Researcher: The binder covers a patch of helix, strands and loops, mixing charged and hydrophobic side chains, on a fimbrial protein from Comamonas thiooxydans.

The target sequence: MPTCKLNTPLVPVSLDSISASDLMDNGKGPWKDFSLSLACAGGDIGTSTRMFVVFSDAQNPANRSTTLSLSEDSVAKNVGIEIQRENEELVSFGPESGEVNQWMVGEFGNEPVNIKLKARYTWTSLVQEPTPGSANADATFVISYK

The starting antibody Fv: VH: DVQLQESGPSLVKPSQTLSLTCSVTGDSYTNLDISWIRKFPGNRLEYMGYVESSGNTYYNPSLKSRISITRDTSKNQYYLDLNSVTTEDTATYYCANKNLRYWGQGTLVTVSA VL: DIVLTQSPATLSVTPGNSVSLSCRASQSLSRKVHWYQQKSHESPRLLIKFANTLLSGIPSRFSGSGSGTDFTLSINSVETEDFGMYFCQQSQELPLTFGGGTKLEIK

Folding the sequences together gives this model.
Amino acid sequence: MPTCKLNTPLVPVSLDSISASDLMDNGKGPWKDFSLSLACAGGDIGTSTRMFVVFSDAQNPANRSTTLSLSEDSVAKNVGIEIQRENEELVSFGPESGEVNQWMVGEFGNEPVNIKLKARYTWTSLVQEPTPGSANADATFVISYK
Amino acid sequence: DVQLQESGPSLVKPSQTLSLTCSVTGDSYTNLDISWIRKFPGNRLEYMGYVESSGNTYYNPSLKSRISITRDTSKNQYYLDLNSVTTEDTATYYCANKNLRYWGQGTLVTVSA
Amino acid sequence: DIVLTQSPATLSVTPGNSVSLSCRASQSLSRKVHWYQQKSHESPRLLIKFANTLLSGIPSRFSGSGSGTDFTLSINSVETEDFGMYFCQQSQELPLTFGGGTKLEIK
Repeated sequence: MPTCKLNTPLVPVSLDSISASDLMDNGKGPWKDFSLSLACAGGDIGTSTRMFVVFSDAQNPANRSTTLSLSEDSVAKNVGIEIQRENEELVSFGPESGEVNQWMVGEFGNEPVNIKLKARYTWTSLVQEPTPGSANADATFVISYK
Repeated sequence: DVQLQESGPSLVKPSQTLSLTCSVTGDSYTNLDISWIRKFPGNRLEYMGYVESSGNTYYNPSLKSRISITRDTSKNQYYLDLNSVTTEDTATYYCANKNLRYWGQGTLVTVSA
Repeated sequence: DIVLTQSPATLSVTPGNSVSLSCRASQSLSRKVHWYQQKSHESPRLLIKFANTLLSGIPSRFSGSGSGTDFTLSINSVETEDFGMYFCQQSQELPLTFGGGTKLEIK
């Protein structure tokens, strides 16, 4: 059965700066593309395995929504981060163990796998203004096979 | 820059379903949170509901189970269905982003036999 | 639902004069009132958010004030392009609600 490994230990994603005023006007920041690049090996020739991924909110492991929490040292308030899958549905965060909110990436063998994603800022409150400042967040992910 | 545009029929018969489309242009701002609002003759505005980028919806209780707001993120289109219309549903219908900053131009829908 | 009462229903003014439009809420809103302009055959245009924050591109002759239950939109030295309908809207709770509007017309 093939398995895959991230080509780098971290995937930094730098979102373009957006003012609190522009975020309030649009409700969302622009999308920024990123990807998880995986090297895969150990599969039998002519076979394929289904790959599943779950993302976990590092700041709030109980988070099951589509809004990634900002790190505790972030200054901005009423701002969060959304991650979108290639099928244009948002990532819902889940636990690092179990199958809650995991999604099927696709079938794979020994070929490299590239999981294409997008990230953006989002205004998280209809009633509270977003405030300026640093807005950093961390997610972890777990790959599983079936 | 985000642009919103409503489309659909201008005339609907009583008891039918009113169906409208909101088309959004602007590549950097796909999968938005979108609200629907209507303006009656006599200038009364009514907030109808929203659909979020998560797919979650809110509907004004005044519309009960008659309303459905859906989306097709691949087309960047958002849909309003209002069932069992009467002449009292005659209004100009607008789509807007969720915080009501950007509005479409509106489309007048008349409900008449 | 939160009821917003706008007064007067119609306000006639000669260009160059100043006016104030009133919006009163059925319960406290803090600063969660927003003001829109709507001219004939146009969509609503957001002027002021959160009682007193003027949006970019809106002329400085527009200002907002108030808190709690009583809110005011002021237009200093009305210009001919300012005639039309003005609505207040609350975002304290869902459903969002609008006032009945004030028509600003030429005297």

Modeller: Every structure and binding outcome here is computed, not measured. Numbering is sequential along each chain, and residues without a heavy-chain or light-chain label are the target's.

Researcher: What does heavy-chain N99D/light-chain L55F do?

Modeller: The modelled interaction gets much weaker. In CDR-H3, heavy-chain N99 hydrogen-bonds to the M24 backbone, while aspartate keeps only the contact with W123. Light-chain position 55 stops grazing D25, and light-chain K49 loses its salt bridge there. An acid near D25 may be unfavorable, but either mutation could be responsible.

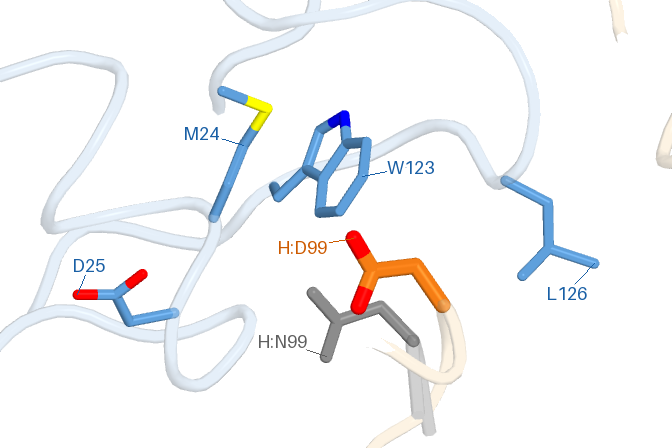
Heavy-chain N99D near M24, D25 and W123, with the old side chain gray, the new one orange and target residues blue. In every panel, a dashed line is a polar contact in that particular model; only those that persist from model to model count as bonds in the text.

Researcher: And heavy-chain N99S?

Modeller: That strengthens the modelled interaction and becomes the baseline. Serine gives up the W123 contact but hydrogen-bonds to the backbone of both M24 and D25. A small hydroxyl seems to suit this helix, even though heavy-chain R101 loses its salt bridge to D25.

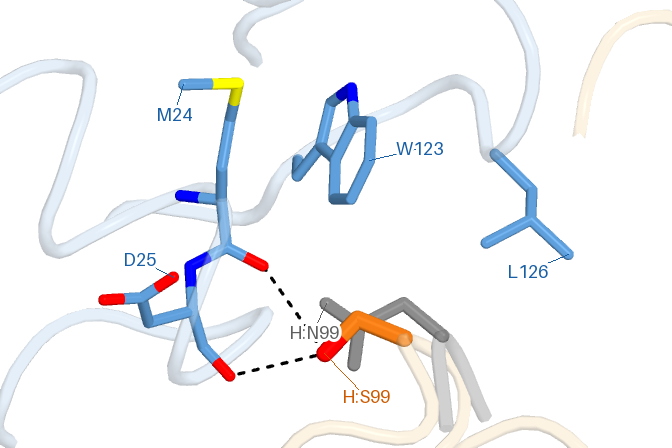
Heavy-chain N99S with M24, D25 and W123.

Researcher: How about heavy-chain N31E/light-chain K32V?

Modeller: The modelled interaction is far weaker. In the baseline, heavy-chain N31 in CDR-H1 hydrogen-bonds to Q84 and makes a backbone hydrogen bond with R120, while light-chain K32 bonds to the V127 backbone. This candidate has no reliable placement, so its contacts are unknown and neither mutation can be singled out.

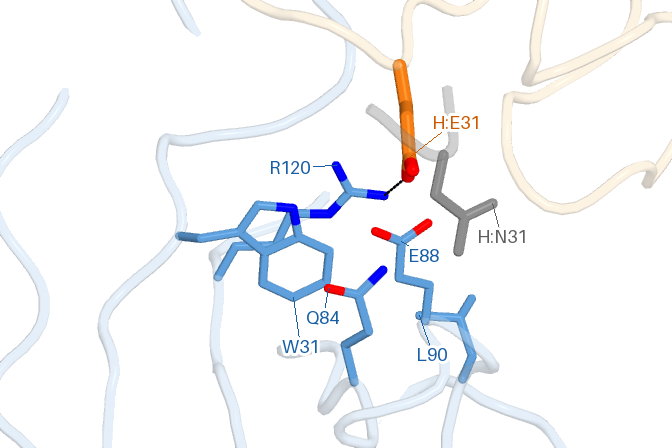
Heavy-chain N31E with Q84, E88 and R120.

Researcher: Light-chain L29I/Q92Y?

Modeller: The modelled interaction is essentially unchanged, so the baseline stays. Light-chain position 29 makes no lasting contact with either side chain, and tyrosine only brushes V127, as glutamine does.

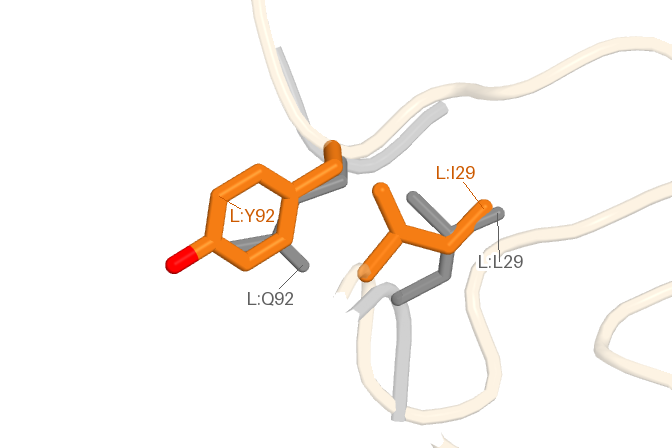
Light-chain Q92Y and L29I, with no target residue close enough to draw.

Researcher: What happens with heavy-chain N31T?

Modeller: It weakens the modelled interaction. Threonine keeps the backbone bond with R120 and rests against L90, but loses the hydrogen bond to Q84. Neighboring heavy-chain T30 also loses its bond to W31. Asparagine's amide probably reaches Q84 where the shorter threonine cannot.

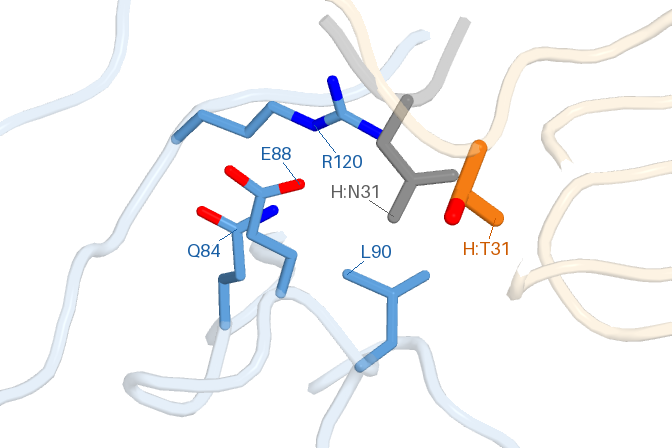
Heavy-chain N31T with Q84, L90 and R120.

Researcher: And heavy-chain D33W?

Modeller: The modelled interaction becomes much weaker. Heavy-chain D33 in CDR-H1 forms a salt bridge with K28, and with tryptophan the prediction settles on no dependable arrangement. Lost charge, added bulk or both could explain it.

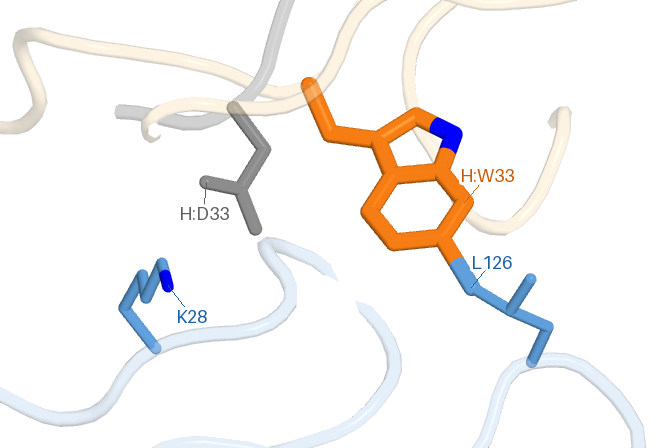
Heavy-chain D33W with K28 and L126.

Researcher: What about heavy-chain Y29F/E52L?

Modeller: A stronger modelled interaction makes this the baseline. Heavy-chain Y29 only skims N26, and neither phenylalanine there nor either residue at heavy-chain position 52, in CDR-H2, holds a steady contact. The gains are nearby: heavy-chain T30 hydrogen-bonds to Q84, and heavy-chain N31 bonds to the E88 backbone and lies against L90. CDR-H1 may sit better, though neither mutation can take the credit alone.

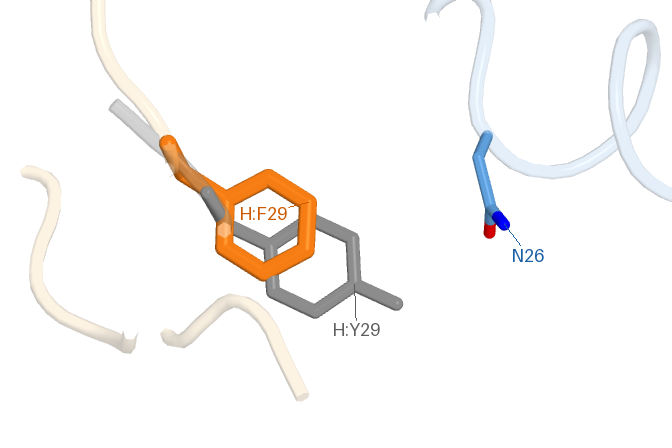
Heavy-chain Y29F with N26.

Researcher: Light-chain E93Q?

Modeller: The modelled interaction holds level, and the mutation is not kept. Both side chains merely graze V127, so this CDR-L3 charge appears to matter little.

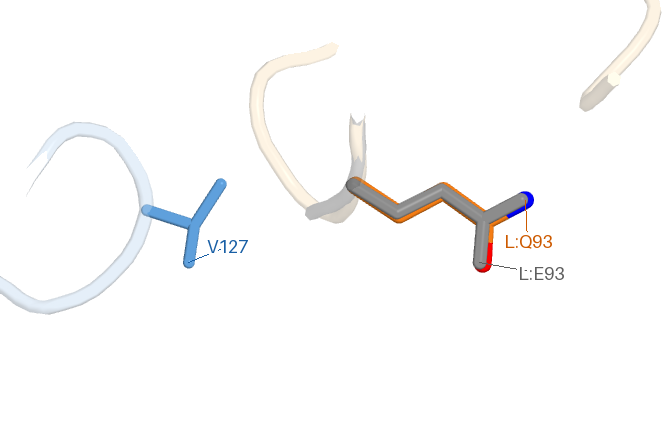
Light-chain E93Q with V127.

Researcher: How does heavy-chain S99T fare?

Modeller: The modelled interaction gets weaker. Threonine keeps serine's bond to the D25 backbone and presses against D25 and W123, but loses the bond to M24. Heavy-chain N97 also loses its bond to the D25 backbone. The extra methyl probably crowds this network.

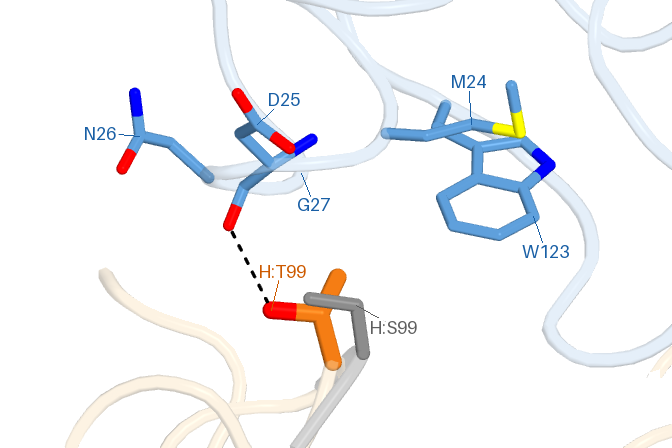
Heavy-chain S99T with M24, D25 and W123.

Researcher: Light-chain L96V?

Modeller: There is no real change in the modelled interaction, so leucine stays. The shorter valine gives up this CDR-L3 contact with L126, which therefore seems dispensable.

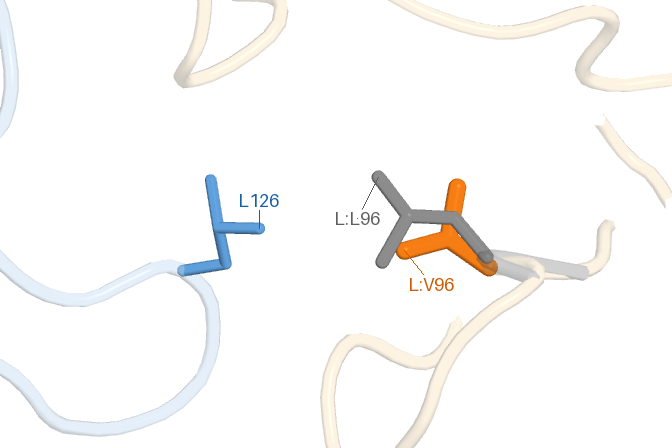
Light-chain L96V with L126.

Researcher: What does heavy-chain D33W do on the current baseline?

Modeller: Again the modelled interaction is far weaker. Tryptophan cannot replace the salt bridge to K28, and the candidate lacks a trustworthy placement. The intervening mutations do not make up for it.

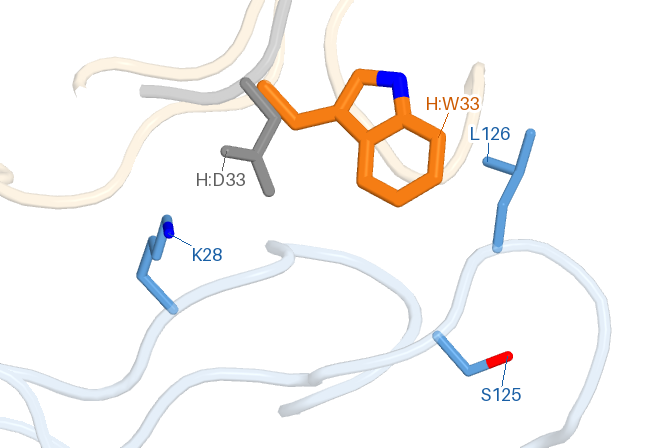
Heavy-chain D33W, laid onto the earlier design's pose, with K28, S125 and L126.

Researcher: And heavy-chain Y50P?

Modeller: The modelled interaction grows stronger, giving a new baseline. Tyrosine in CDR-H2 lies against L126, whereas proline hardly reaches it. Heavy-chain L52 now meets L126, light-chain L94 meets V127, and heavy-chain S28 gains a backbone bond with W31. Light-chain K32 and light-chain L96 lose their contacts with V127 and L126, respectively. Removing the ring may let this target loop settle against different leucines.

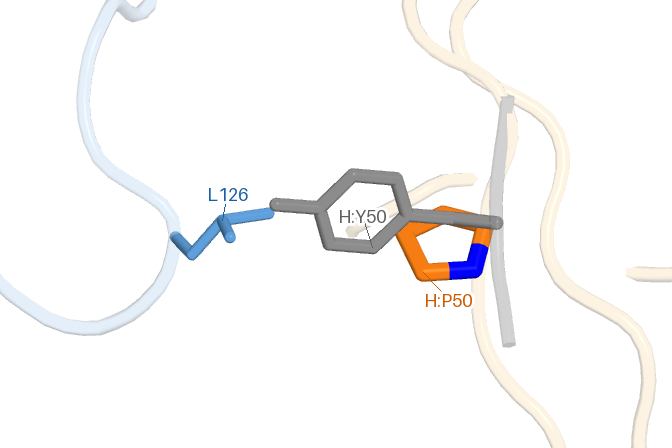
Heavy-chain Y50P with L126.

Researcher: Heavy-chain S28G/light-chain S91N?

Modeller: The modelled interaction stays about the same, as does the baseline. Glycine keeps serine's bond with W31, as it runs through the backbone. The light-chain asparagine adds only a glancing contact with M24 to the one with V127.

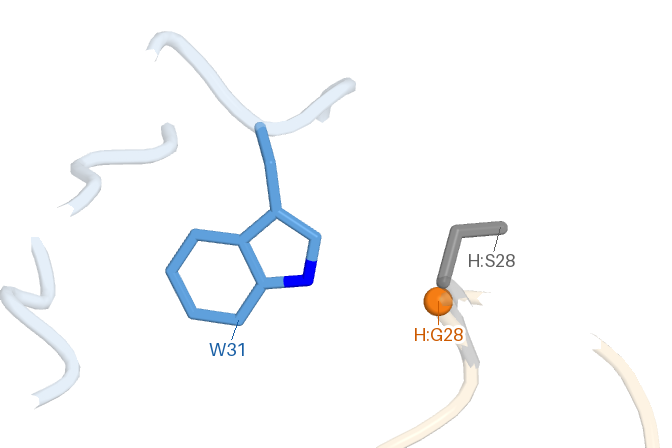
Heavy-chain S28G with W31.

Researcher: What about heavy-chain S53R/light-chain F50H?

Modeller: That makes the modelled interaction much weaker. Heavy-chain S53 in CDR-H2 hydrogen-bonds to K28 and E82. Arginine forms a salt bridge with E82 and bonds to T122, but loses K28 and brings positive charge close to R120. The CDR-H1 contacts of heavy-chain S28 with W31, and heavy-chain T30 with Q84 and E88, disappear. The light-chain histidine keeps phenylalanine's contacts with M24 and E129 and adds a hydrogen bond to E129. Repulsion and crowding around the arginine are plausible causes, though the pair is not separated.

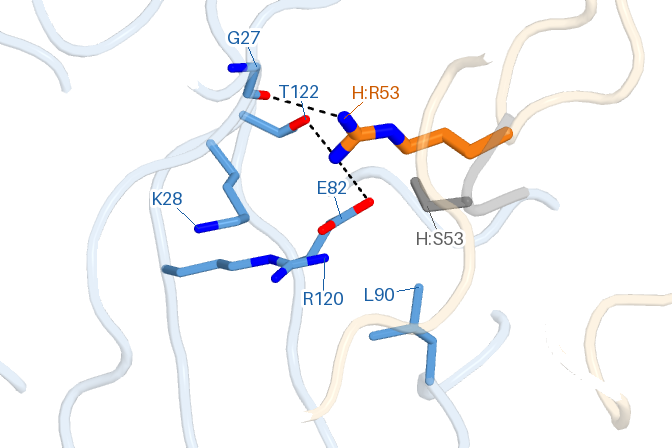
Heavy-chain S53R with K28, E82, R120 and T122.

Researcher: Which design is best overall?

Modeller: The one carrying heavy-chain Y29F/Y50P/E52L/N99S. Its modelled interaction is far stronger than the starting design's, and its interface is confidently predicted.

Its sequence: VH: DVQLQESGPSLVKPSQTLSLTCSVTGDSFTNLDISWIRKFPGNRLEYMGPVLSSGNTYYNPSLKSRISITRDTSKNQYYLDLNSVTTEDTATYYCANKSLRYWGQGTLVTVSA VL: DIVLTQSPATLSVTPGNSVSLSCRASQSLSRKVHWYQQKSHESPRLLIKFANTLLSGIPSRFSGSGSGTDFTLSINSVETEDFGMYFCQQSQELPLTFGGGTKLEIK

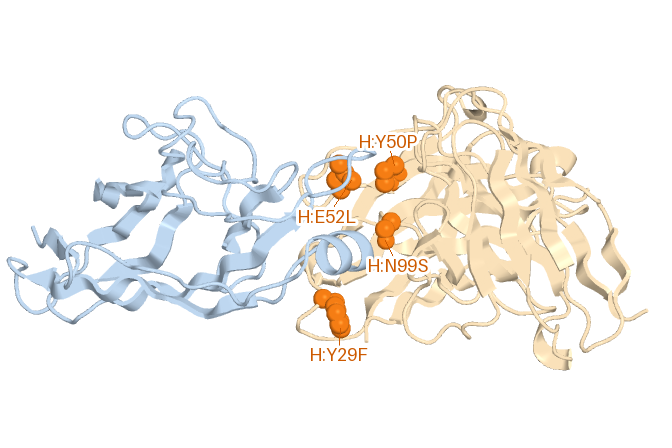
The final complex, with the target pale blue, the binder pale orange and side chains that differ from the start as orange spheres.

Researcher: So what does this target want from a binder?

Modeller: The predictions favor compact polar side chains at the main contacts: heavy-chain S99 against the M24 and D25 backbone, heavy-chain N31 by Q84, and an acid, heavy-chain D33, opposite K28. The best design also keeps heavy-chain S53 bonded to K28 and E82, and light-chain K49 paired with D25.

Around L126 and V127 they favor hydrophobic cover from heavy-chain L52 and light-chain L94, with proline rather than tyrosine at heavy-chain position 50. The light-chain CDR-L3 mutations tried make little predicted difference.

They disfavor threonine at heavy-chain positions 31 and 99, and tryptophan at heavy-chain position 33. Acids at heavy-chain positions 31 and 99 and arginine at heavy-chain position 53 also look risky, although each appears only alongside another mutation.